A leucine on a short helix sits among the polar and charged residues of this site, on a NIPSNAP domain-containing protein from Paenibacillus. The binder is a nanobody, numbered sequentially along its chain rather than by an antibody scheme.

Target sequence: MCIVFVEYRIDASYRLPYLEWSQRLRDDFPQVELYEGTDQPGLFVELWSGLSDEQYRFMRAVRTRKDEYAAEPGAWDGIDPERWASLGQWVPGGCAKIHIWQFQKVK

Starting nanobody: QLQLVESGGGLVQAGGSLRLSCTASGSIYTMAWFRQGPGKEREFVAVINWKDGKTYYVDSVKGRFTISRDNAKNTLYLQMNSLKSEDTAVYYCAATNPYSPSTEIYWGKGTRVTVSS

Every structure and verdict here comes from computed predictions, with nothing measured. At the start, that leucine, target L16, lies against binder A32, F34, T96 and I105. Each design is made from the reference, the best sequence so far, and compared with it.

## Position 30

What does T30->A do to the starting nanobody?

It is predicted to improve binding, and A30 enters the reference. Threonine and alanine both only graze target L16, but binder S102 gains a backbone hydrogen bond to target R15, so the benefit may be indirect.

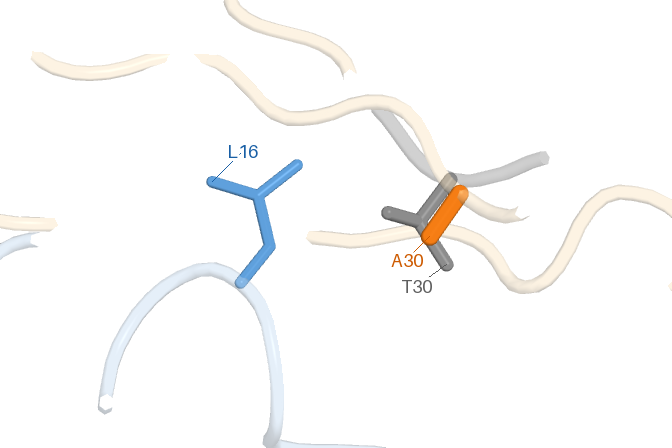
T30->A beside target L16, with the old side chain gray, the new one orange and target residues blue. Throughout, dashed lines are the polar contacts of just the one model drawn; the discussion ignores those that don't recur across predictions.

## Glycine at 105

How does the design with I105->G fare?

It is predicted to bind far worse and is dropped. Binder I105 rests against target L19 and E20, whereas the glycine design has no reliable placement. Losing that hydrophobic side chain probably removes important packing.

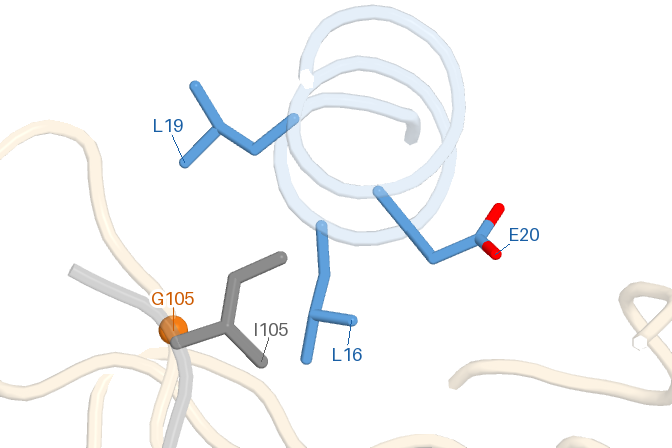
I105->G laid onto the reference pose, with target L16, L19 and E20.

## Positions 54 and 102

What follows from K54->S/S102->T?

Predicted binding is about the same, and the reference stays. Binder K54 has no consistent contact, and serine only brushes target S13. At 102, the backbone hydrogen bond to target R15 gives way to a faint touch.

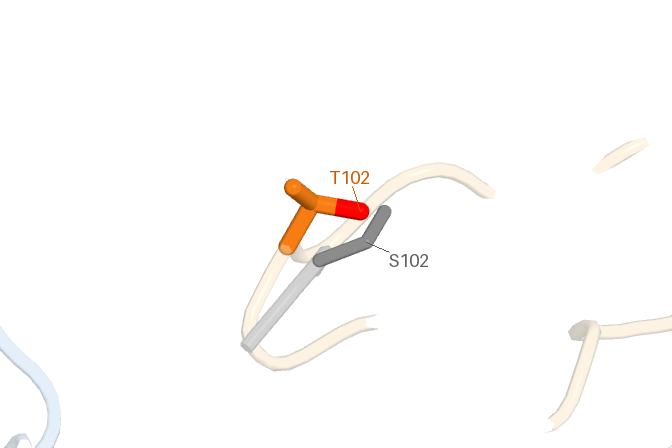
S102->T, with no target residue near enough to draw.

## Positions 96 and 101

Does T96->L/P101->R help or hurt?

This design is expected to be a stronger binder, and both mutations are kept. Binder T96 meets only target L16, while leucine spans R15, L16 and L19. R101 reaches target T38, where proline had no lasting contact. Either mutation could account for the gain.

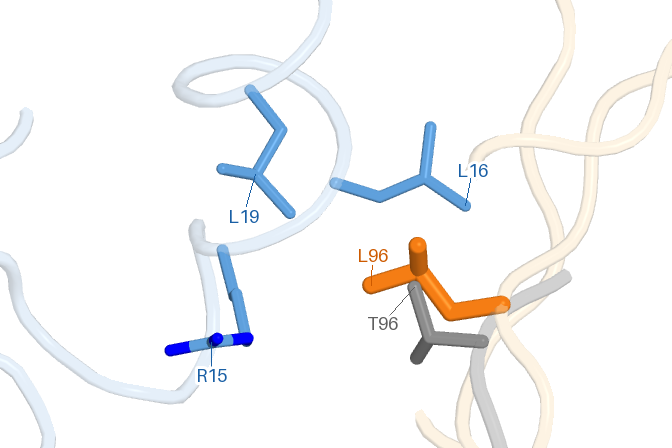
T96->L with target R15, L16 and L19.

## Glutamate at 96

What happens with L96->E?

Binding is predicted to be worse, so L96 remains. Glutamate forms a salt bridge with target R15 and still meets L16, but it loses L19, and binder V47 loses target P17. The charge pair apparently cannot repay the lost hydrophobic contact.

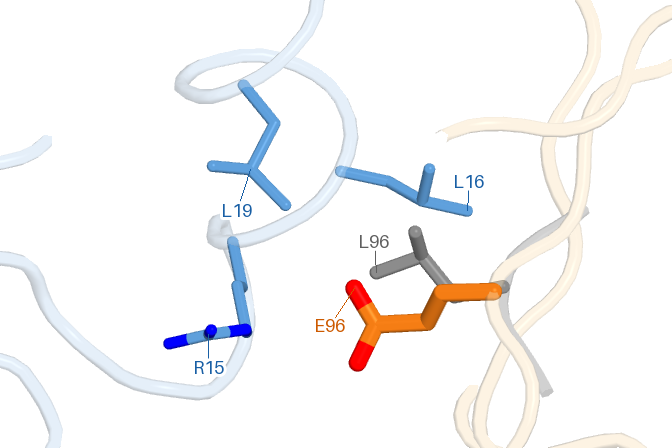
L96->E with target R15, L16 and L19.

## Position 31

How does M31->F compare with the reference?

It is far less likely to bind, by the model, and is discarded. Both residues merely skim target L16, so their contacts do not explain the result. Binder R42 stops packing against target E20 and moves away from R24, hinting at a wider rearrangement.

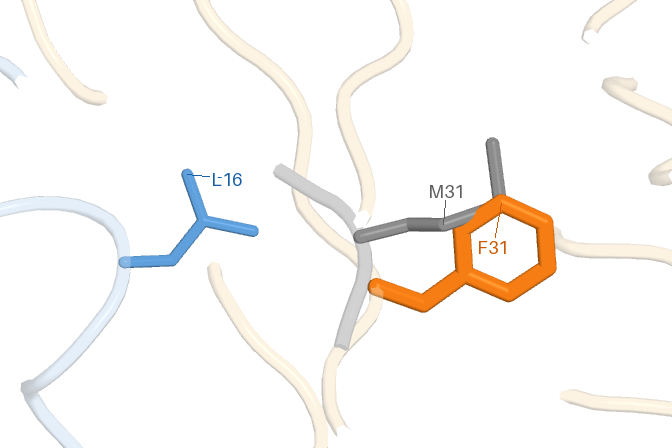
M31->F beside target L16.

## Position 56

What is the effect of Y56->R?

The design is predicted to bind better and becomes the reference. Arginine keeps tyrosine's hydrogen bond to target S13 and its packing against S13 and Y14, and adds a salt bridge with D11. A long, positive side chain seems to suit this loop.

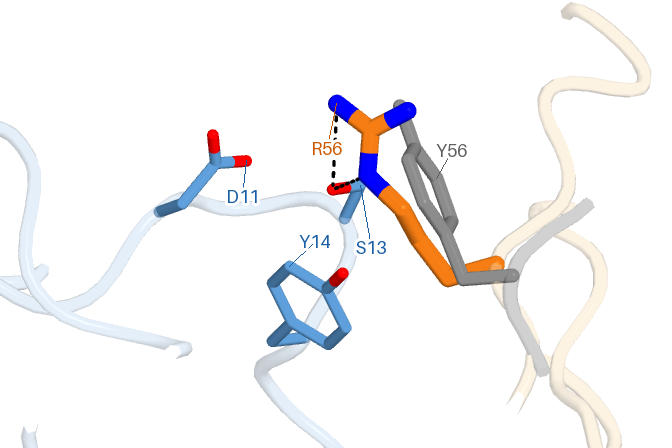
Y56->R with target D11, S13 and Y14.

## Positions 56 and 101

Where does R56->Y/R101->P leave the nanobody?

It is expected to be a weaker binder, so both arginines stay. Tyrosine holds target S13 and Y14 but lacks the bridge to D11, and proline gives up target T38. This design alone cannot separate the two losses.

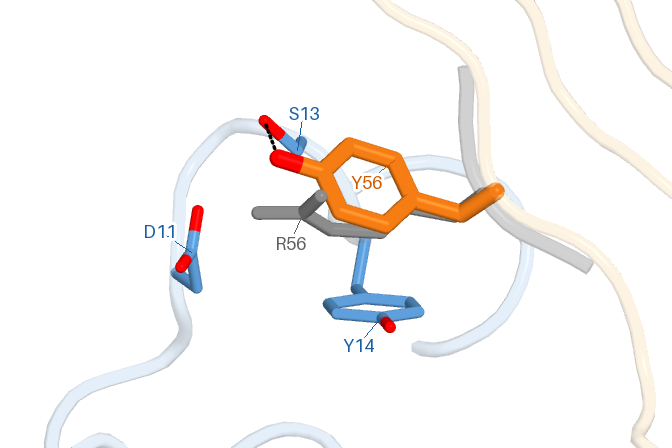
R56->Y with target D11, S13 and Y14.

## Positions 31 and 47

What comes of M31->L/V47->I?

The pair is predicted to impair binding greatly and is not kept. Binder 31 still only grazes target L16. V47 sits against target P17, whereas isoleucine makes glancing contact with S13, L16 and P17. Both mutations preserve hydrophobicity, so shape may matter at either position.

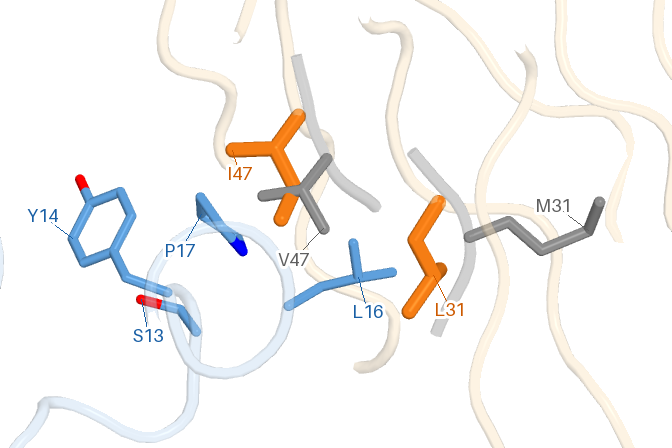
M31->L/V47->I with target S13, Y14, L16 and P17.

## Position 32

How does the model judge A32->L?

It predicts much worse binding, and alanine stays. Binder A32 lies directly against target L16, and with leucine no dependable complex emerges. There is probably too little room for the larger side chain.

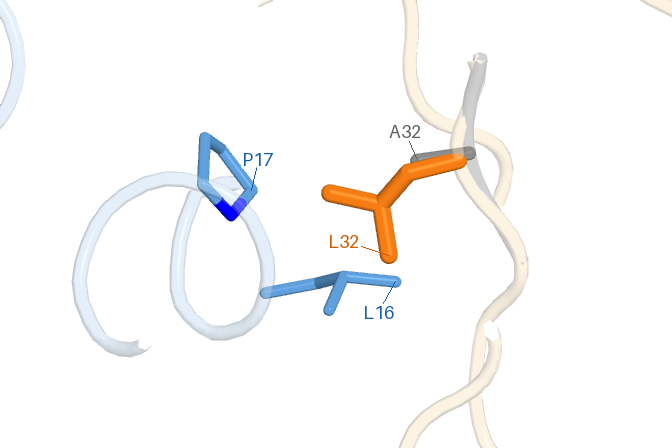
A32->L laid onto the reference pose, with target L16 and P17.

## Positions 31 and 105

What does M31->Y/I105->F do?

It makes binding far less likely, by the model, and the reference stands. Binder M31 skims target L16 and I105 covers L19 and E20, but the new design cannot be placed with confidence. Either aromatic ring, or both, may fit poorly.

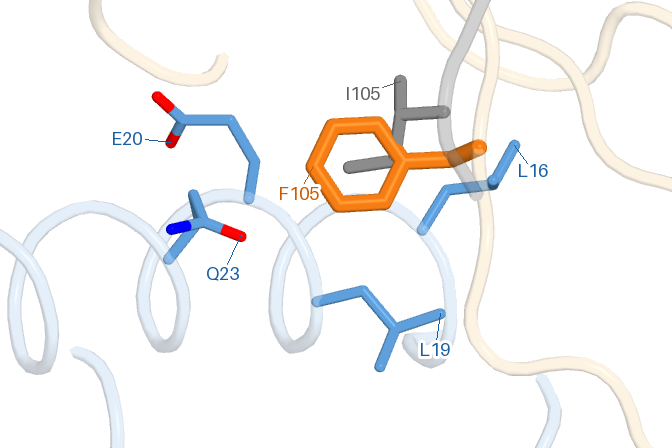
I105->F with target L16, L19, E20 and Q23.

## Phenylalanine at 96

How does L96->F turn out?

A much weaker binder is expected, so leucine is retained. Binder L96 fits against target R15, L16 and L19, while phenylalanine leaves the binding geometry uncertain. Its rigid ring may be too bulky here.

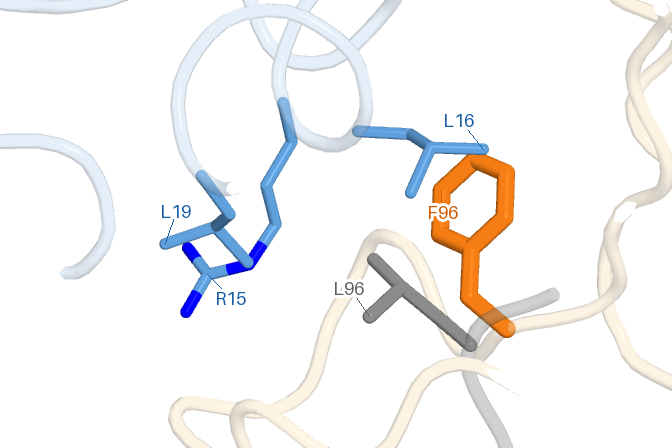
L96->F with target R15, L16 and L19.

## Position 54

Does K54->I shift the prediction?

Expected binding hardly changes, and K54 stays. In this reference the lysine rests on target S13, which isoleucine only brushes. Binder R56 also loses its salt bridge with target D11, suggesting that the bridge may not be the whole reason for arginine's advantage.

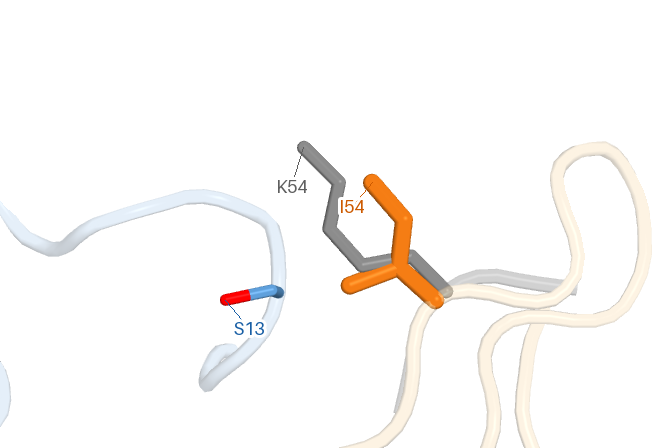
K54->I beside target S13.

## Serine at 101

What results from R101->S?

The design is predicted to bind about as well, leaving the reference in place. Serine loses arginine's contact with target T38, which therefore seems to contribute little.

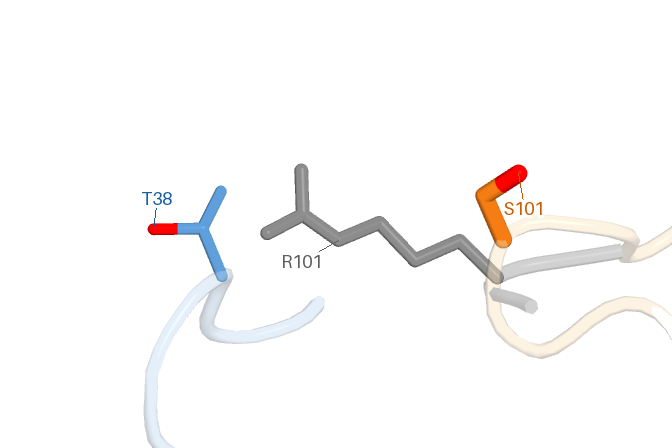
R101->S beside target T38.

## Proline at 101

And what of R101->P on its own?

Predicted binding is again essentially unchanged, and R101 remains. Proline also makes no stable contact with target T38. This points to leucine as the source of the gain in T96->L/P101->R, and to position 56 as the source of the loss in R56->Y/R101->P.

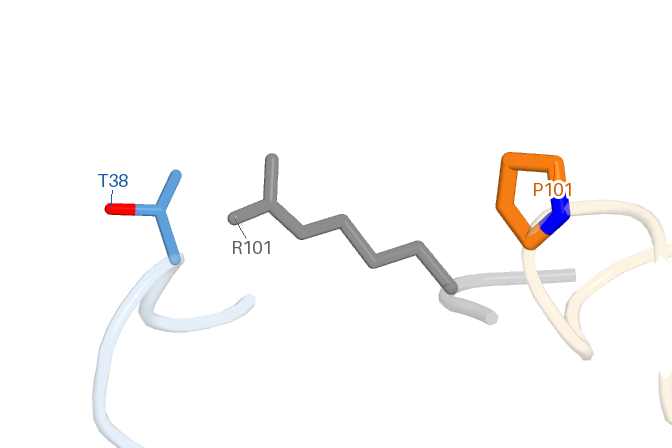
R101->P beside target T38.

## Positions 56 and 96

How does R56->V/L96->F perform?

It is predicted to bind far worse and is set aside. Binder R56 engages target D11, S13 and Y14, and L96 the adjoining helix, but this design yields no trustworthy arrangement. L96->F alone has a similar effect, so valine's part is unknown.

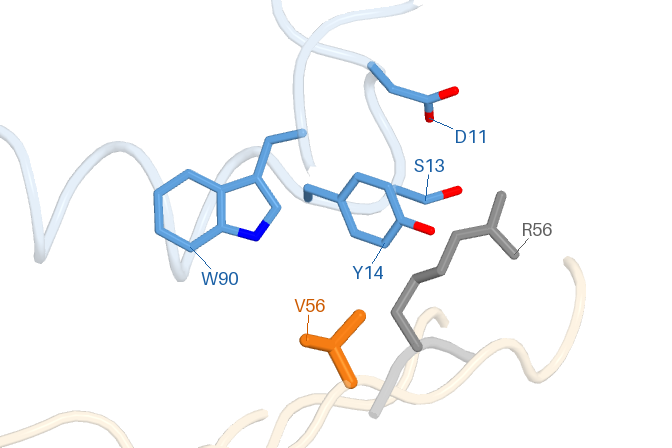
R56->V with target D11, S13, Y14 and W90.

## Asparagine at 105

What does I105->N bring?

It is predicted to impair binding severely, so isoleucine stays. Asparagine touches target L16 and hydrogen bonds to its backbone, but gives up L19 and E20. Binder T103 also loses target L19, and binder R42 trades packing against E20 for a backbone hydrogen bond to target R24. The new polar bonds appear to be a poor substitute for the lost packing.

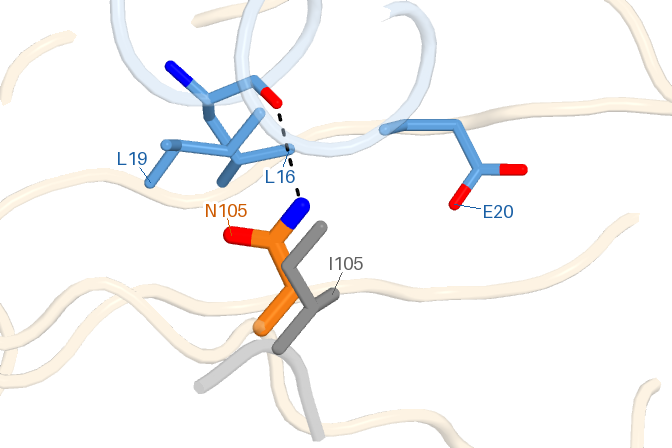
I105->N with target L16, L19 and E20.

## The final design

The best design carries T30->A/Y56->R/T96->L/P101->R. It is predicted to bind far better than the start, with a confidently modelled interface.

Final sequence: QLQLVESGGGLVQAGGSLRLSCTASGSIYAMAWFRQGPGKEREFVAVINWKDGKTRYVDSVKGRFTISRDNAKNTLYLQMNSLKSEDTAVYYCAALNPYSRSTEIYWGKGTRVTVSS

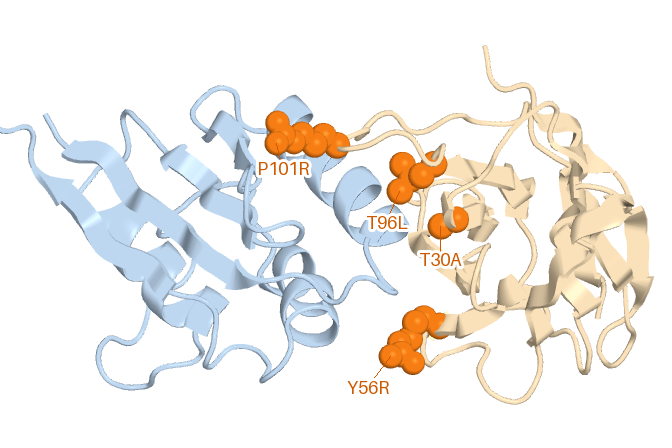
The whole final complex, with the target pale blue, the binder pale orange and side chains that differ from the start as orange spheres.

## What this target wants

The predictions favor a closely fitted hydrophobic surface over target L16, P17 and L19: a small alanine at binder 32, leucine at 96 and isoleucine at 105. Binder F34, F44, V47, T103 and W107 complete the packing along the helix, while E41 and R42 pair with target R24 and E20 respectively, though none of these is tested alone.

At the target loop from D11 to Y14, the model prefers arginine to tyrosine at binder 56. It also favors alanine over threonine at 30 and keeping methionine at 31, despite their slight contact. Positions 54 and 101 tolerate the substitutions tried.

The predictions argue against extra bulk at 32, phenylalanine at 31 or 96, glycine at 105, and exchanging aliphatic packing at 96 or 105 for a salt bridge or hydrogen bond.